Student: How can a binder suit a site where arginines, acidic loops and exposed nonpolar side chains lie close together? The target is a bacterial NADAR domain-containing protein, and the binder is a helical minibinder of 93 residues.

Target: MNDRKSSTTPDANSNTIIKFYSVEDEFGEFSNFARYSISIKGKTWPTSEHYFQAQKFVDAAYREKIRKANTPAIAARLGRARTEKLRPDWESVKVQVMRDALMAKFQQHADLKALLLSTGAAKLVEDTSDDDYWGCGSDGRGKNMLGRILMEIRATLTQ

Starting binder: MSSPEKDVKMAEEFVEEIEEKIKKGDLSVLRIVRLFVFFVAYLVKQGILPEELREKAKKVYEKLKEFFKRLKEEKGIELKDGEKELKILKSLI

Predicted starting complex, target first:
Amino acid sequence: MNDRKSSTTPDANSNTIIKFYSVEDEFGEFSNFARYSISIKGKTWPTSEHYFQAQKFVDAAYREKIRKANTPAIAARLGRARTEKLRPDWESVKVQVMRDALMAKFQQHADLKALLLSTGAAKLVEDTSDDDYWGCGSDGRGKNMLGRILMEIRATLTQ
Amino acid sequence: MSSPEKDVKMAEEFVEEIEEKIKKGDLSVLRIVRLFVFFVAYLVKQGILPEELREKAKKVYEKLKEFFKRLKEEKGIELKDGEKELKILKSLI
């Protein structure tokens, strides 16, 4: 019989920092490129990256092209297109779009939920030097919005 | 919709963008490099990386290595993700 406290890792305290970068690294499951499909409003998306990038655009055919991309790298490249009309409110909704994608991801995959909860009170950081908003940025002063959303979801799913 | 020819064309578009950004000294190149390296890894896993693209990837690897080295030595700019991507790319080609 297991009578331990529900601690999930030896390093899961408020001073622990968990960084993730590549899908091949420890905690690579937290990357938007990780291959965990999500279902939102009757459609299945191969990764949270596919969903996020598609939501940028008003044209339904282009959104579908992104959804059907073979890899999240192609989805991300399609999301950089300058020839397709961006939704006018993209900057105001992008955080909520990411929040919706990640909530679906961690709710719909029990193994991912367990992994996320196993991080306890650790700070979660997307270790991307080329992204000052979503990741840690080039000097570690980035906003880490992806990590912040993951920690929000962790708190929500603990309840 | 996807075919080997379309995958190769997409990879070549990545290479062209990378080379342009290196020439301009544009630090946003790292973002494109991440996508390119991920896509090369995909092609390798599928067993469909053409030799001509593999040779282009080798040349891009050397250009990126030199570019990142110069940024560090001449401007004190260290792109830590750049070193991660170079290591991955080298292992693929």

Tutor: Each side chain has to be judged against its own surroundings. The structures here are computer models, and every effect on binding is predicted from them, not measured.

Student: Binder E17, in helix 1, forms salt bridges with target R77 and R80. Suppose E to R at position 17 were introduced. What would happen?

Tutor: Binding would be expected to weaken greatly. The mutant has no reliable bound pose, probably because a positive charge now faces the arginines. The starting design remains the parent, the best so far, on which the next mutant is built.

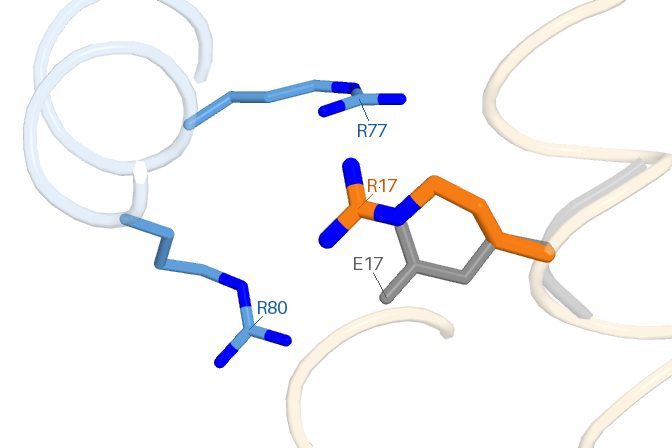
E to R at position 17, overlaid on the parent's pose, with the old side chain gray, the new one orange and target R77 and R80 blue. The close-ups each come from a single predicted structure, whose polar contacts are dashed; the description keeps to bonds found in a majority of the models.

Student: Binder L35, in helix 2, rests against target F33, A73, A76 and R77. Summarise the consequence of L to D at position 35.

Tutor: Enhanced binding is predicted. Aspartate keeps only A73 of those partners but adds a salt bridge to target R80, which seems to outweigh the lost packing. This mutant becomes the parent.

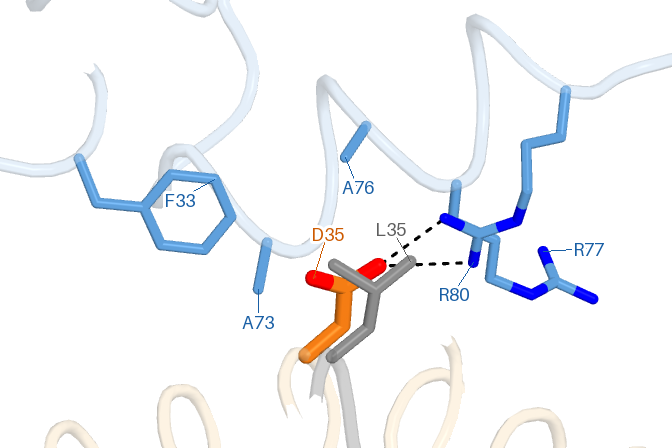
L to D at position 35, with target F33, A73, A76, R77 and R80.

Student: With that aspartate touching target A73 and pairing with R80, what does D to V at position 35 do?

Tutor: It sharply weakens predicted binding, leaving no dependable pose. Valine cannot form the salt bridge. Since leucine manages without it, valine's shorter, beta-branched shape may also fit poorly. D35 stays.

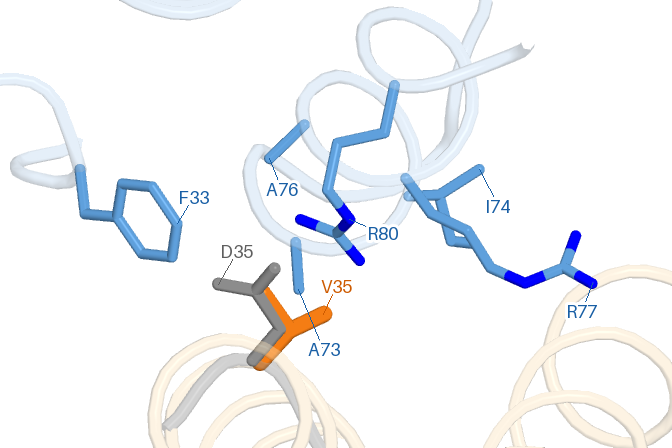
D to V at position 35, overlaid on the parent's pose, with target F33, A73, I74, A76, R77 and R80.

Student: Take S to V at position 2, E to L at 13, R to Y at 31 and F to Y at 38. On the target, the serine hydrogen-bonds to N70, the glutamate pairs with R77, the arginine engages D130 and D131, and the phenylalanine covers V23, F33 and T71 through A73. Is binding diminished?

Tutor: Yes, greatly, in the prediction. Binder V2 and L13 keep their partners through packing alone, Y31 leaves the aspartates for target R80, and Y38 loses target T71 and A73. Lost polar bonds may be responsible, but no replacement can be singled out.

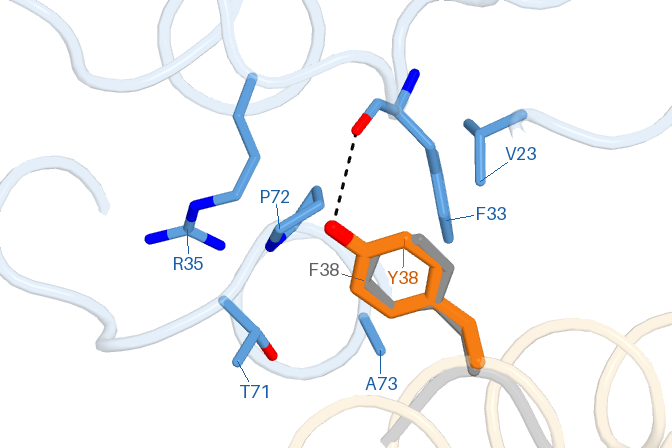
F to Y at position 38, with target V23, F33, R35, T71, P72 and A73.

Student: Binder R31 has a backbone hydrogen bond to target D130 and a salt bridge to D131. Suppose R to E at position 31 were introduced.

Tutor: Little change would be expected. Glutamate pairs with target R80 instead, while binder R34 gains bonds to target Y21 and D130, and binder K45 pairs with target E24. These may offset the loss. The parent keeps R31.

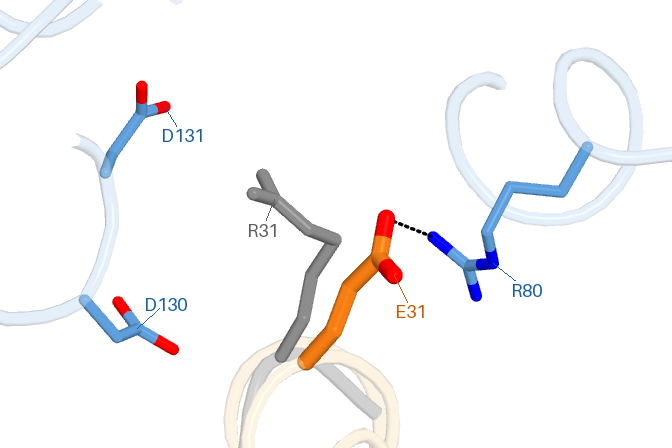
R to E at position 31, with target R80, D130 and D131.

Student: Binder E13 pairs with target R77, F14 lies on A73 and R77, D35 meets A73 and R80, and K84 meets Y21 and D25. Summarise the effect of E to D at position 13, F to W at 14, D to F at 35 and K to V at 84.

Tutor: Greatly reduced predicted binding, with no trustworthy pose. Losing the salt bridge to target R80 plausibly contributes, though the other replacements may matter too.

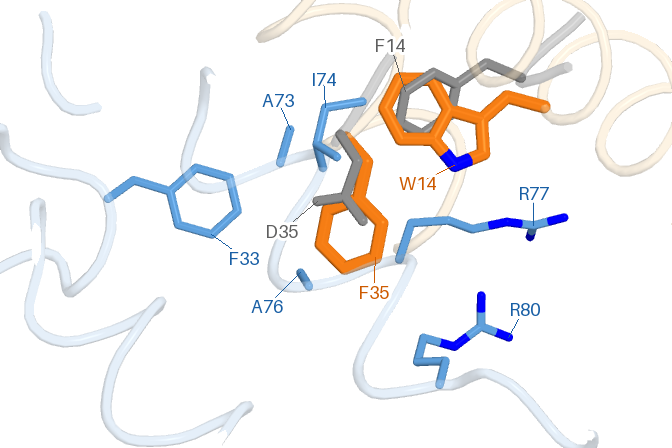
D to F at position 35 and F to W at 14, with target F33, A73, I74, A76, R77 and R80.

Student: Binder M1 grazes target N70, F38 covers the patch around target F33, and K84 and E85 touch target Y21, the lysine also pairing with D25. What do M to Q at position 1, F to H at 38, K to R at 84 and E to D at 85 do?

Tutor: They weaken modelled binding. Glutamine makes no lasting contact, histidine retains only target F33 and P72, arginine touches Y21 and bonds to D127, and aspartate hydrogen-bonds to Y21. Thinner packing could explain the decline, but the effects cannot be separated.

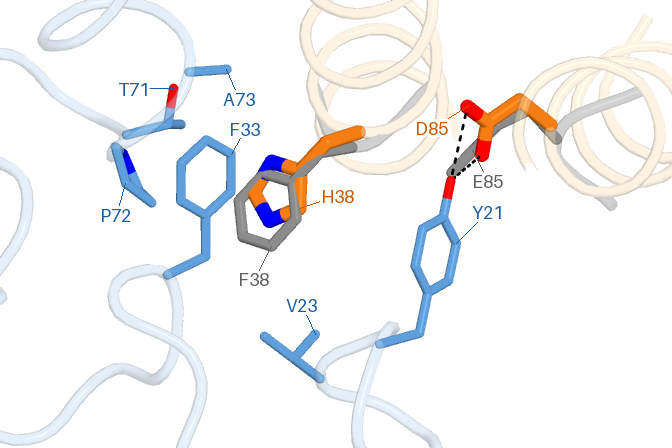
F to H at position 38 and E to D at 85, with target Y21, V23, F33, T71, P72 and A73.

Student: Binder D81, in helix 4, touches target Y21, hydrogen-bonds to S129 and sits near D130. Is binding diminished by D to Q at position 81?

Tutor: No; it is predicted to be enhanced. Glutamine keeps target Y21 and hydrogen-bonds to the side chain and backbone of D127. Removing the charge probably also relieves repulsion from target D130, which now pairs with binder R31. This is the new parent.

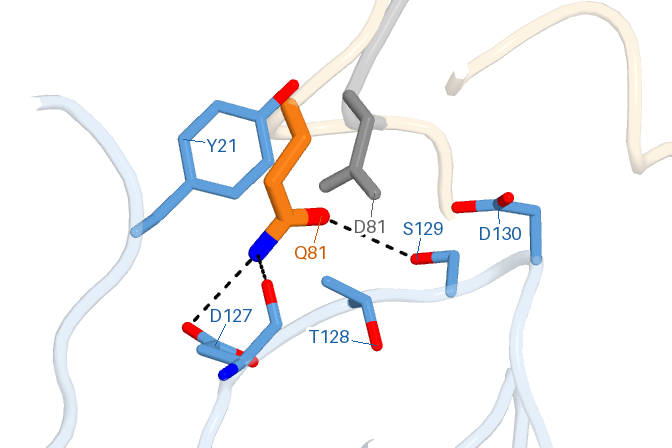
D to Q at position 81, with target Y21, D127, T128, S129 and D130.

Student: Binder E78, in a loop, only brushes target S129. Suppose E to D at position 78 were introduced.

Tutor: Predicted binding would hardly change, so E78 stays. The aspartate's backbone hydrogen-bonds to target S129 while binder E85 loses its hydrogen bond to target Y21, perhaps an even trade.

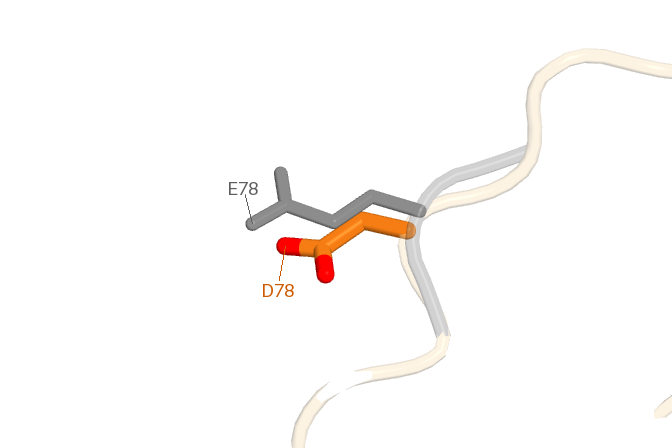
E to D at position 78, with no target residue close enough to draw.

Student: Binder S3 and F36 have no stable target contact, F38 covers target V23, F33 and T71 through A73, and F39 touches target I74. Summarise the effect of S to E at position 3, F to L at 36, F to N at 38 and F to L at 39.

Tutor: Enhanced binding is predicted, and all four pass into the parent. Binder E3 and L36 stay out of contact, and L39 still meets target I74. The asparagine loses target V23 but keeps F33, P72 and A73, and hydrogen-bonds to T71 and the A73 backbone. Binder D7 gains target N70 and I74, while E17 loses its bridge to target R80. The new hydrogen bonds may help, but the credit belongs to the group.

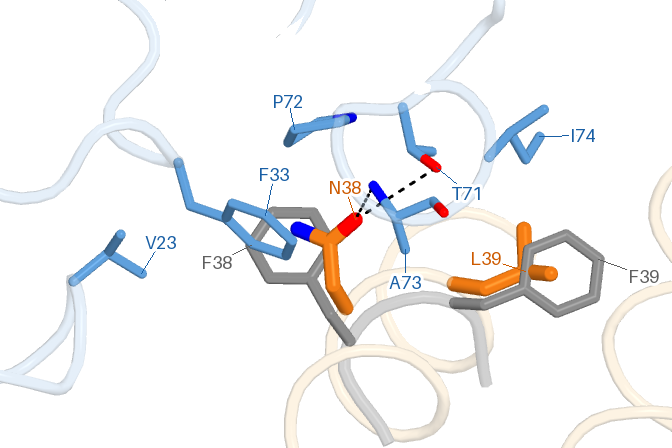
F to N at position 38 and F to L at 39, with target V23, F33, T71, P72, A73 and I74.

Student: Binder R34 lies against target Y21 and F33, near the like charge of R80. What does R to T at position 34 do?

Tutor: It weakens predicted binding. Threonine still touches both rings, hydrogen-bonds to target Y21 and removes the repulsion, so its contacts do not explain the loss.

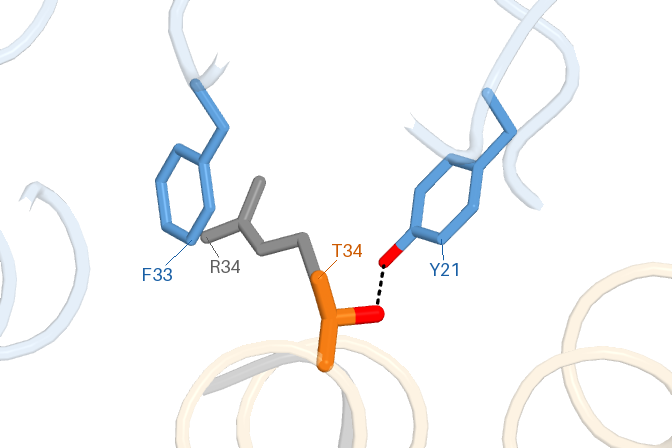
R to T at position 34, with target Y21 and F33.

Student: Binder E85 touches target Y21 and hydrogen-bonds to S22. Is binding diminished by E to L at position 85?

Tutor: No, computed binding is about the same. Leucine keeps the contact with target Y21, suggesting that the hydrogen bond is dispensable. The parent is unchanged.

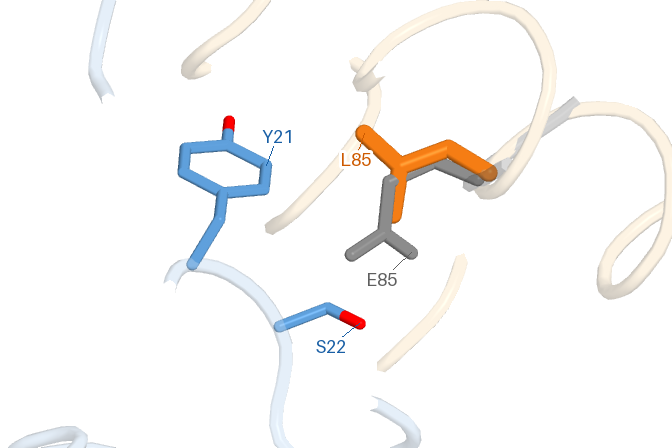
E to L at position 85, with target Y21 and S22.

Student: In this parent, binder E78 has no lasting target contact. Suppose E to D at position 78 were introduced here.

Tutor: Again, little change would be expected. Aspartate just grazes target S129, probably too lightly to matter, and is not kept.

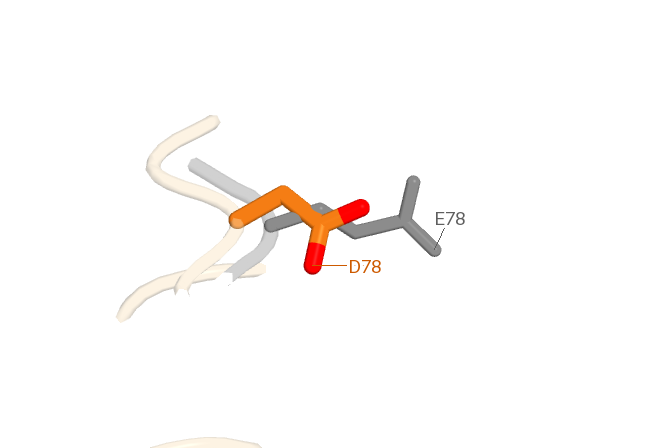
E to D at position 78, with no target residue near enough to show.

Student: Binder E3 has no steady partner, R31 pairs with target D130 and D131, R34 lies on Y21 and F33, and N38 bonds to T71 and A73. Summarise the effect of E to Y at position 3, R to K at 31, R to V at 34 and N to K at 38.

Tutor: Much reduced binding is predicted, and no convincing pose emerges. Changing several contact residues of helix 2 together may undo its fit, though their shares are unknown.

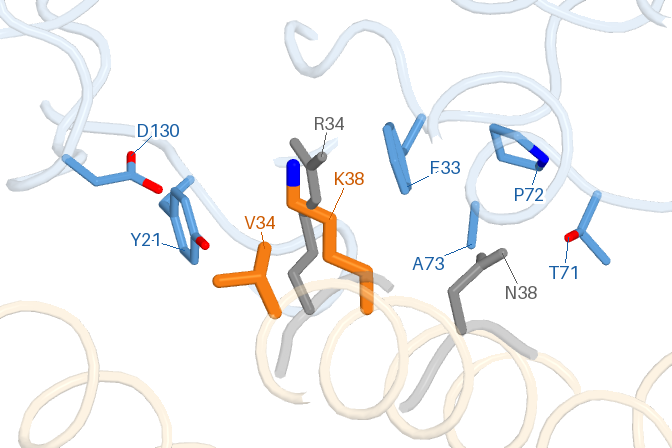
N to K at position 38 and R to V at 34, with target Y21, F33, T71, P72, A73 and D130.

Student: Binder F14 touches target A73 and R77, D35 pairs with R80, E85 meets Y21 and S22, and I88 touches E24. What do F to E at position 14, D to T at 35, E to W at 85 and I to H at 88 do?

Tutor: They greatly weaken predicted binding, and the mutant cannot be placed reliably. Removing both the ring and the carboxylate beside the target's arginines is a plausible cause, though neither is isolated here.

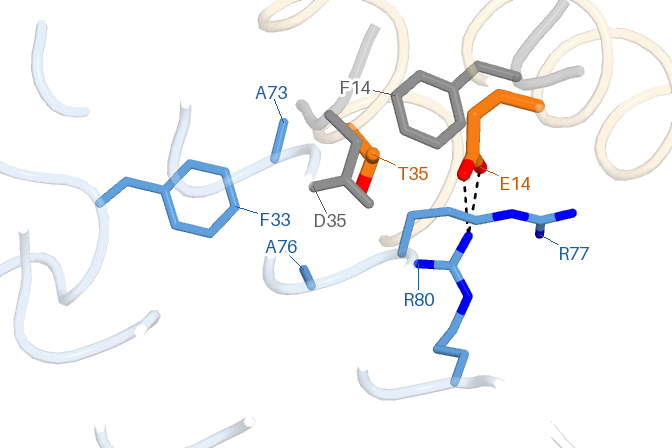
D to T at position 35 and F to E at 14, with target F33, A73, A76, R77 and R80.

Student: Binder Y61, in helix 3, makes no stable target contact. Is binding diminished by Y to R at position 61?

Tutor: No, it holds steady in the prediction. Arginine finds no partner either, presumably because this position lies outside the interface. Y61 stays.

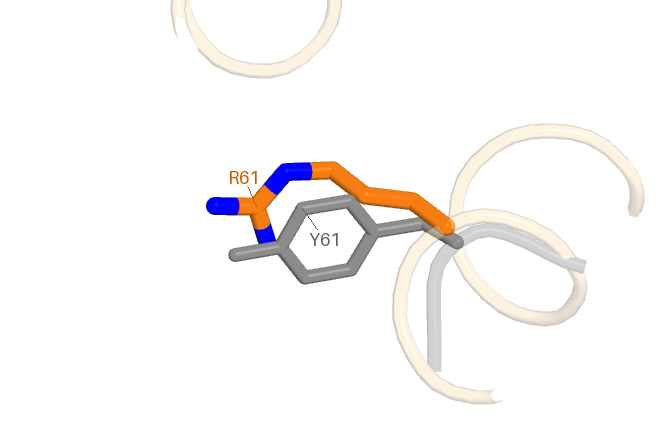
Y to R at position 61, with no target residue within drawing range.

Student: Binder P4, early in helix 1, also lacks a regular partner. Suppose P to E at position 4 were introduced.

Tutor: Modelled binding would barely move, so P4 stays. Glutamate makes no lasting contact, and shifts elsewhere may cancel: binder L30 gains target S129, while R31 loses its bridge to D131 and K84 its packing against D25.

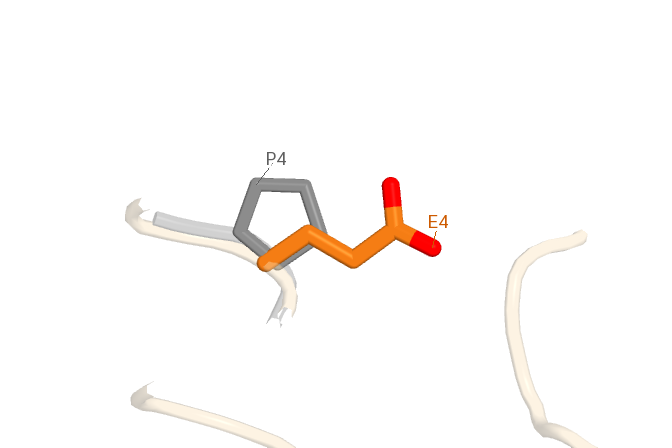
P to E at position 4, with no target residue close enough to show.

Student: Binder F14 rests on target A73 and R77. Summarise the consequence of F to L at position 14.

Tutor: Reduced binding is predicted. Leucine keeps target R77 but loses A73, which suggests that the larger ring is better at spanning both. F14 stays.

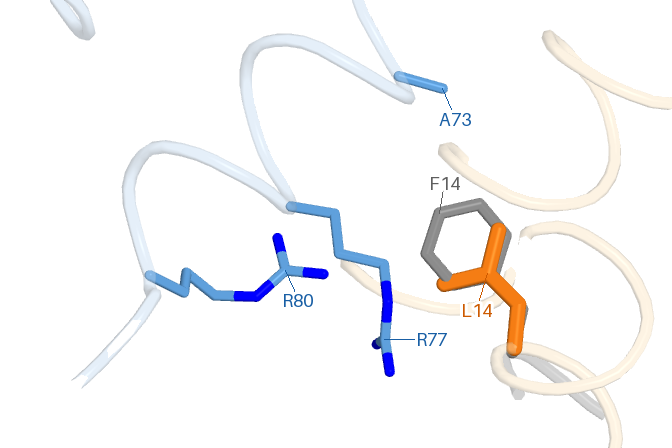
F to L at position 14, with target A73, R77 and R80.

Student: Which design comes out best?

Tutor: The current parent, predicted to bind far better than the start, with a confidently modelled interface. It carries S to E at position 3, L to D at 35, F to L at 36, F to N at 38, F to L at 39 and D to Q at 81.

Its sequence: MSEPEKDVKMAEEFVEEIEEKIKKGDLSVLRIVRDLVNLVAYLVKQGILPEELREKAKKVYEKLKEFFKRLKEEKGIELKQGEKELKILKSLI

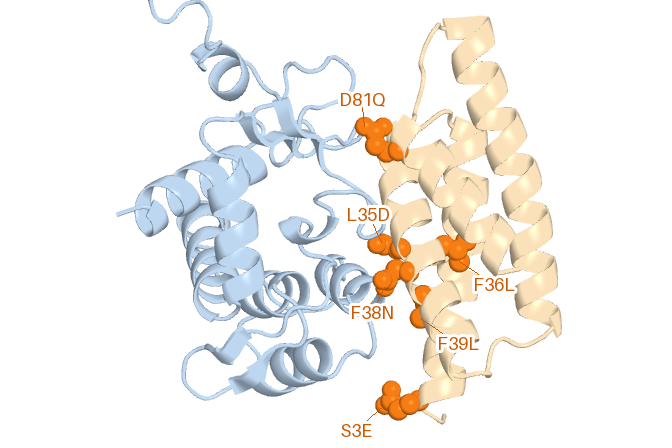
The final complex, with the target pale blue, the binder pale orange and side chains that differ from the start as orange spheres.

Student: What does this target want from a binder?

Tutor: The predictions favor acids facing its arginines, with binder D35 at target R80 and binder E13 and E17 at R77, plus phenylalanine at 14 across target A73 and R77. By the target's acidic loop, they favor a neutral hydrogen-bonding side chain at 81. Arginine does better than threonine at 34, against target Y21 and F33. Binder N38 and L39 suit the target's T71 to I74 stretch, though that evidence comes from a group of replacements.

Binder positions 4, 31, 61, 78 and 85 tolerate the single replacements tried. The predictions argue against a positive charge at 17, giving up the aspartate at 35, trading the ring at 14 for leucine, and an acid at 81 beside target D130.